The target is the bacterial toxin MazF5.

Target sequence: MNRGEVRWYSFKPPDKRRPVLILTRNSAISFLNDVTIAPVTSNIRDIPSEIVIGPEDGMPYHCAVNFDHIQTVSKDRLGELIATLSDDKMAEAGVAICFALGVEI

Starting nanobody sequence: EVQLVESGGRLVRTGGSLRLSCAASGRISIIKIVGWFRQAPGKEREVVAAIKWKRGGAWHADFVKGRFTISRDNAKNTVYLQMNSLKPEDTAVYYCAAWTGIPGRDGKQYWGQGTQVTVSS

Every structure and every change in binding described here is a computed prediction, not a measurement.

With K52M in place, the binder is predicted to fall far short of the starting design, which serves as the template. Binder Lys52 (numbered sequentially along the chain) sits in CDR2, where it rests against target Asp46 and Pro48, forms a salt bridge with Asp46 and hydrogen-bonds to the backbone of Glu50. Methionine has a similar reach but neither the charge nor the hydrogen-bond donor, which may be why this variant has no reliable bound structure.

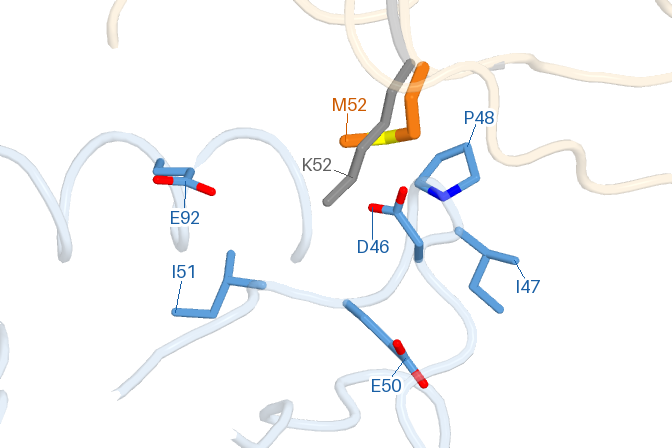
K52M near target Asp46, Pro48 and Glu50, with the old side chain in gray, the new one in orange and target residues in blue. Here and below, any dashes link polar atoms that lie close in one sampled model; some don't hold up in repeat predictions, and the text doesn't count them.

Here's my read on G57E: probably a large loss in predicted affinity. Gly57, also in the binder's CDR2, only grazes target Asp46 and Pro48, and with glutamate there the binder cannot be placed with confidence. A long acidic side chain could crowd the site, repel Asp46 or disturb a backbone shape that needs glycine.

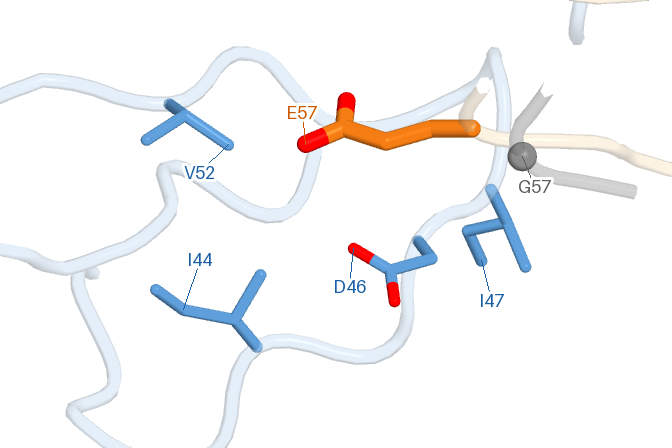
G57E, shown with target Ile44, Asp46, Ile47 and Val52.

Now, when it comes to K52V, modelled binding gets worse. Valine lies against target Ile47 and Pro48, but the salt bridge to Asp46 and the hydrogen bond to Glu50 are gone. Nonpolar contact alone seems a poor trade for lysine's polar interactions.

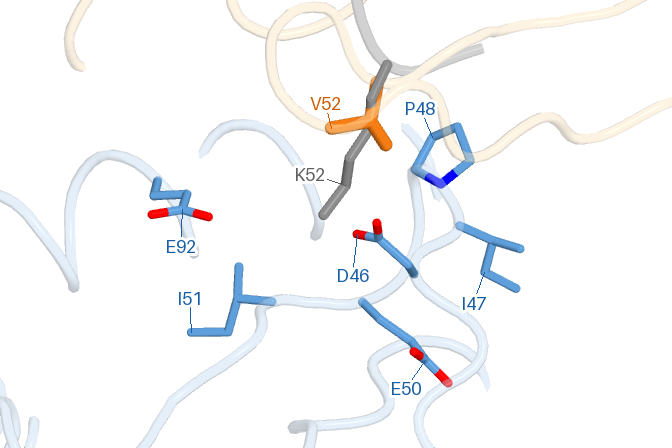
K52V beside target Asp46, Ile47, Pro48 and Glu50.

With A50S in place, the binder is expected to underperform the template by a wide margin. Ala50 in CDR2 nestles against target Pro48 and Phe99, whereas the serine variant yields no dependable complex. Although serine is only an oxygen larger, its hydroxyl would probably have to shed water without finding a good partner between these nonpolar rings.

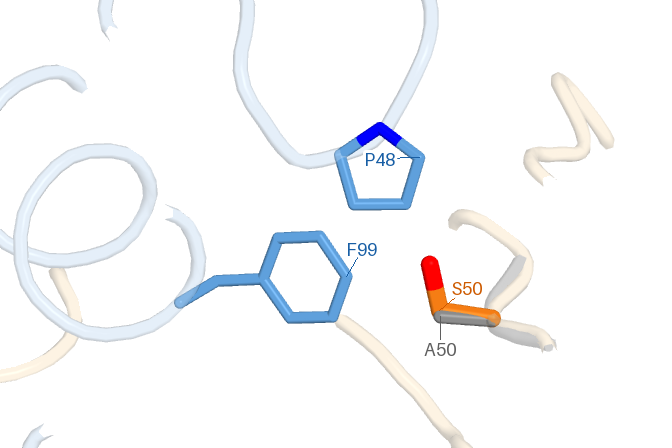
A50S laid onto the template's pose, with target Pro48 and Phe99.

My read on R55H is that it probably makes no real difference to predicted affinity. Arg55 in CDR2 leans on target Asp46 and forms a salt bridge with it. Histidine hardly reaches that residue, while binder Pro103 in CDR3 gains contact with target Asp88. Either the changes offset each other or this salt bridge is worth little. The template stays as it is.

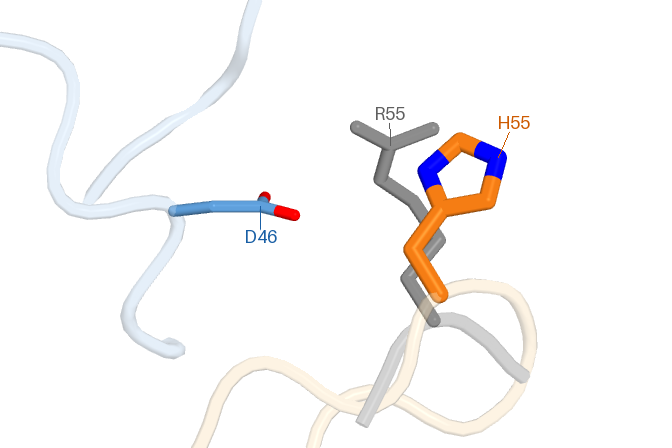
R55H next to target Asp46.

When it comes to R55S, predicted binding gets better. Serine replaces the salt bridge with a hydrogen bond to target Asp46, and binder Pro103 now meets target Asp87 and Asp88. A short polar side chain may satisfy the aspartate while letting the binder settle a little differently, without the cost of immobilizing a flexible arginine. This variant becomes the template.

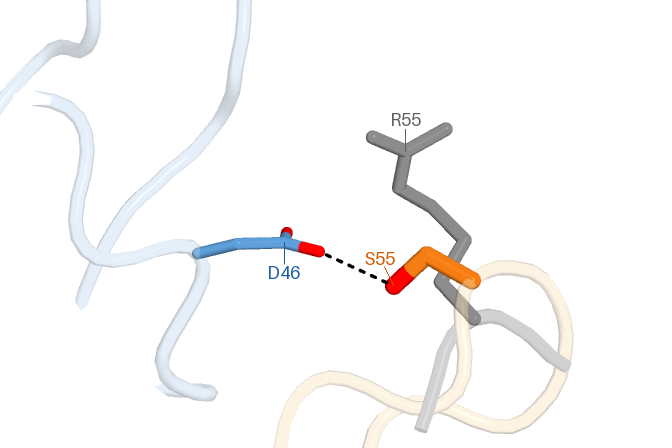
R55S next to target Asp46.

With G107P added, the binder is predicted to outperform the new template. Gly107 in CDR3 only brushes target Ile105, but proline sits against Gly94, Val95 and Cys98 on a target helix, and binder Gln109 gains packing against Ile105. The ring plausibly helps by covering a largely nonpolar surface, and it may also stiffen the loop. The template now carries R55S and G107P.

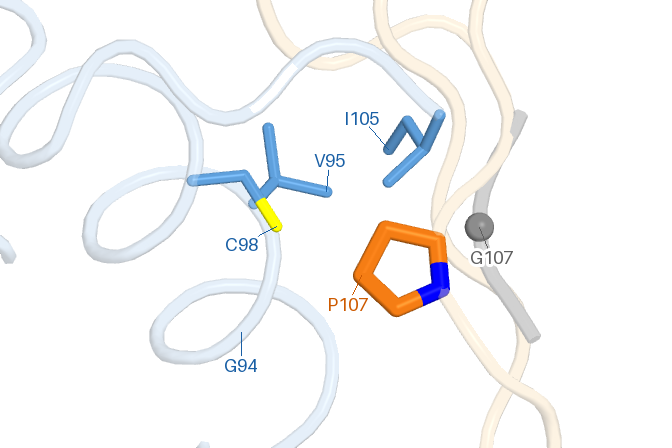
G107P with target Gly94, Val95, Cys98 and Ile105.

Here's my read on S55E: probably a loss in computed affinity. The serine's hydrogen bond to target Asp46 disappears, and the glutamate ends up near target Glu92. Repulsion in this acidic neighbourhood is a likely cause, and the template keeps Ser55.

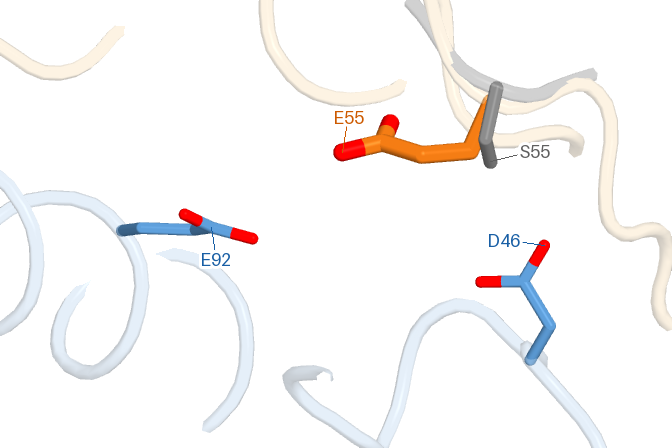
S55E with target Asp46 and Glu92.

As for R105L, predicted binding stays where it was. Neither arginine nor leucine makes a lasting contact with the target from this CDR3 position, which would explain why even removing a charge has so little effect. The mutation is not carried forward.

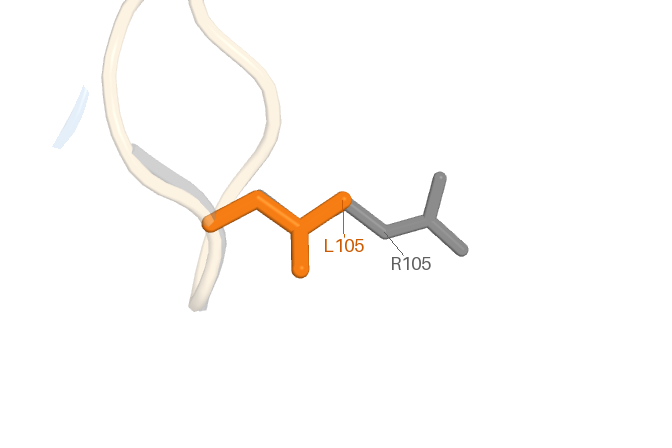
R105L, with no target residue close enough to be drawn.

With K52F in place, the binder is predicted to do far worse than the template. Here Lys52 touches target Asp46, Ile47 and Pro48 and still makes its salt bridge and backbone hydrogen bond. Phenylalanine can make neither polar interaction, and no trustworthy bound arrangement emerges. Since methionine, valine and phenylalanine differ widely in shape, the missing amino group looks like their shared problem.

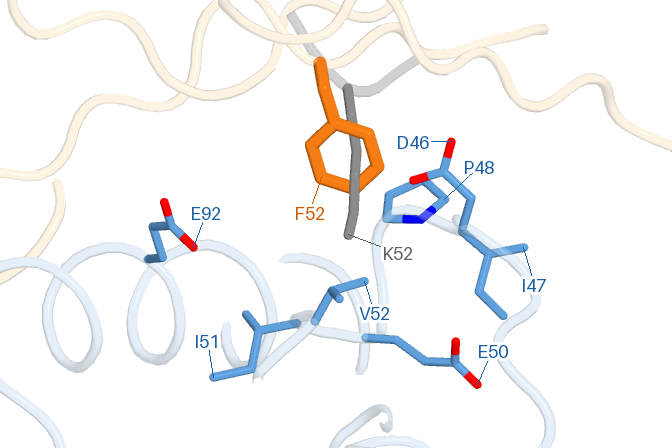
K52F among target Asp46, Ile47, Pro48 and Glu50.

I read S55T as probably no real change in predicted affinity. Threonine hydrogen-bonds to target Asp46 just as serine does, suggesting that the hydroxyl is what matters and the extra methyl is simply tolerated. Serine stays in the template.

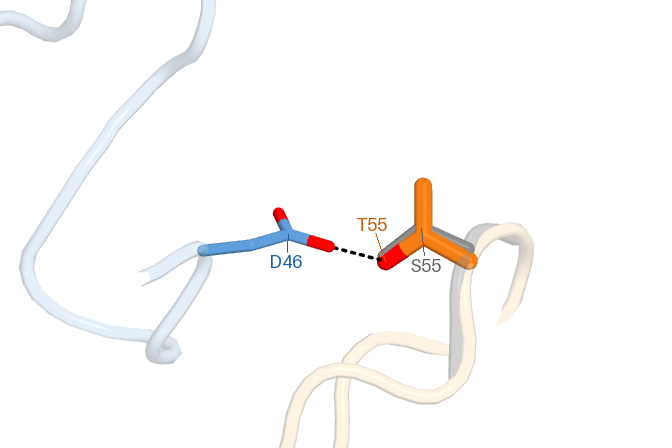
S55T next to target Asp46.

Now, when it comes to W99L, modelled binding holds about level. Binder Trp99 in CDR3 lies against target Val95 and Phe99, and leucine reaches the same residues. This patch appears to accept a smaller hydrophobic side chain as readily as a large aromatic one. The template retains tryptophan.

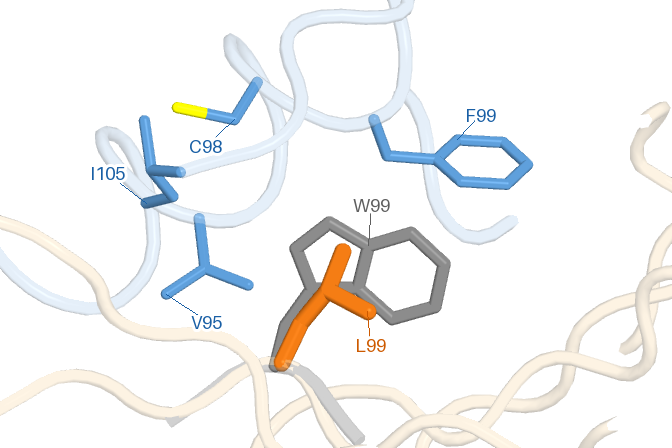
W99L with target Val95, Cys98, Phe99 and Ile105.

With I51P in place, the binder is expected to trail the template badly. Ile51 in CDR2 makes only glancing contact with target Pro48, so direct contacts do not explain why the proline variant has no convincing bound structure. Proline removes a backbone NH and restricts the chain's angles, so it may displace the binder's neighbouring Ala50 and Lys52.

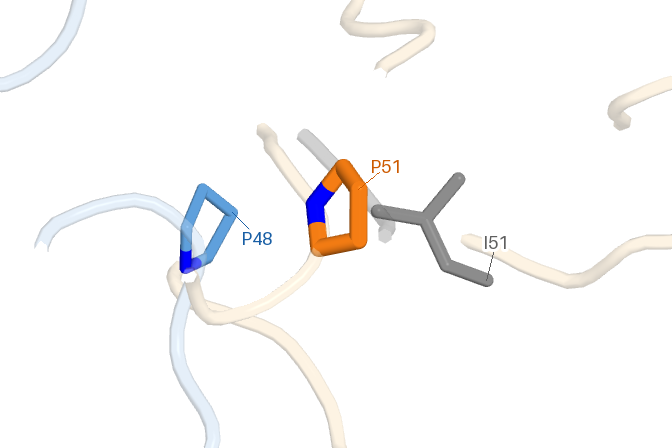
I51P laid onto the template's pose, with target Pro48.

My read on G57N is a probable loss in predicted affinity. Where glycine only skims target Asp46 and Pro48, asparagine presses on Asp46 and hydrogen-bonds to the backbone of target Arg45 and Asp46. These added contacts do not account for a loss. Perhaps fitting a side chain here strains the loop by more than they repay.

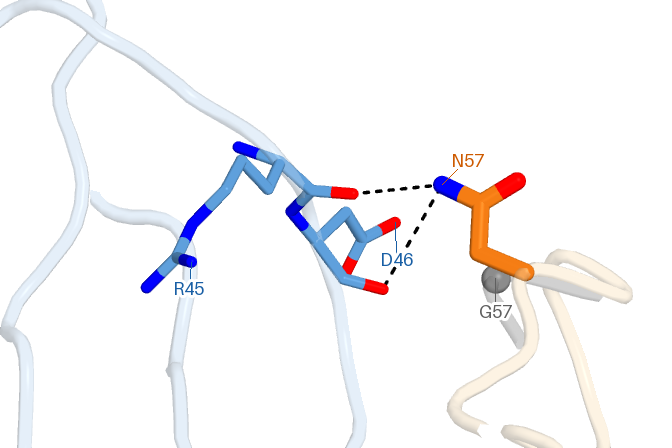
G57N beside target Arg45 and Asp46.

When it comes to A50S, this time on the template carrying Ser55 and Pro107, predicted binding gets much worse. Alanine still fits against target Pro48 and Phe99, and serine again leaves the binder without a reliable placement. The gains elsewhere apparently cannot make up for a hydroxyl in this nonpolar spot.

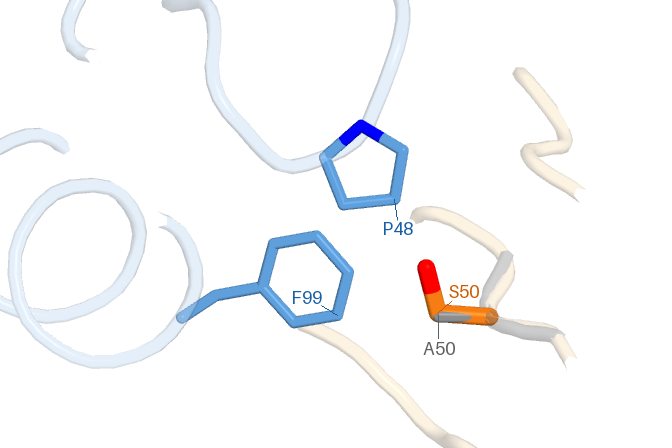
A50S laid onto the current template's pose, with target Pro48 and Phe99.

With G57M in place, the binder is predicted to underperform the template severely. Methionine turns glycine's light touch into packing against target Asp46, and binder Trp111 gains contact with target Glu104. However, binder Ala50 loses target Pro48, and binder Trp59 loses target Ile47. The side chain seems to push CDR2 out of position. Taken with glutamate and asparagine, this points to a need for glycine's small size or flexibility, beyond any effect of charge.

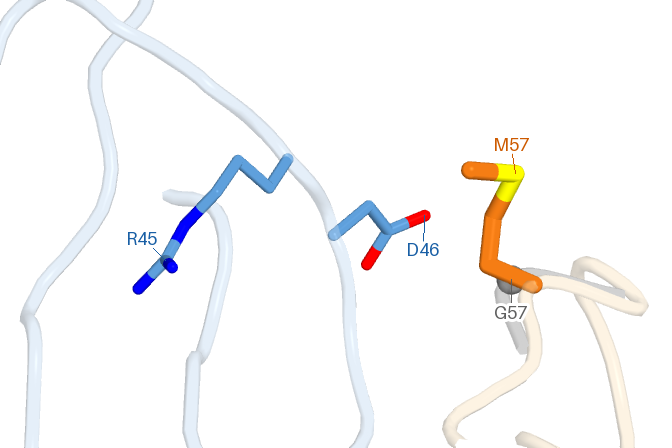
G57M beside target Arg45 and Asp46.

The best design of the series carries R55S and G107P. It has a confidently modelled interface and is predicted to bind far better than the starting design.

Final sequence: EVQLVESGGRLVRTGGSLRLSCAASGRISIIKIVGWFRQAPGKEREVVAAIKWKSGGAWHADFVKGRFTISRDNAKNTVYLQMNSLKPEDTAVYYCAAWTGIPGRDPKQYWGQGTQVTVSS

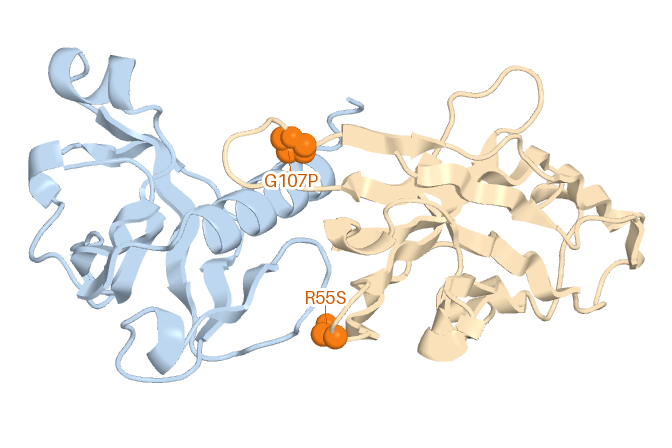
The whole final complex, with the target in pale blue, the binder in pale orange and the side chains changed by R55S and G107P as orange spheres.

The predictions favor a binder whose CDR2 closely fits the target loop from Asp46 to Pro48. On the binder, that means lysine at 52 to pair with target Asp46 and the Glu50 backbone, a small hydroxyl side chain such as serine or threonine at 55, alanine at 50 against target Pro48 and Phe99, and glycine at 57. Binder Ile33 and Trp59 also cover those nonpolar target residues, though no variant tests them.

Along the target's helical surface, the predictions favor nonpolar packing from CDR3: proline at 107 against target Gly94, Val95 and Cys98, and tryptophan or leucine at 99 against target Val95 and Phe99. Other untested contacts complete the modelled interface, with binder Lys32 on target Val95, binder Pro103 on target Asp87, Asp88 and Ala91, binder Gln109 on target Ile105, and a salt bridge from the binder's framework Arg45 to target Glu104.

The binder changes that the predictions disfavor are a hydroxyl at 50, proline at 51, a nonpolar residue at 52, a negative charge at 55 and added bulk at 57, even when that bulk makes new contacts.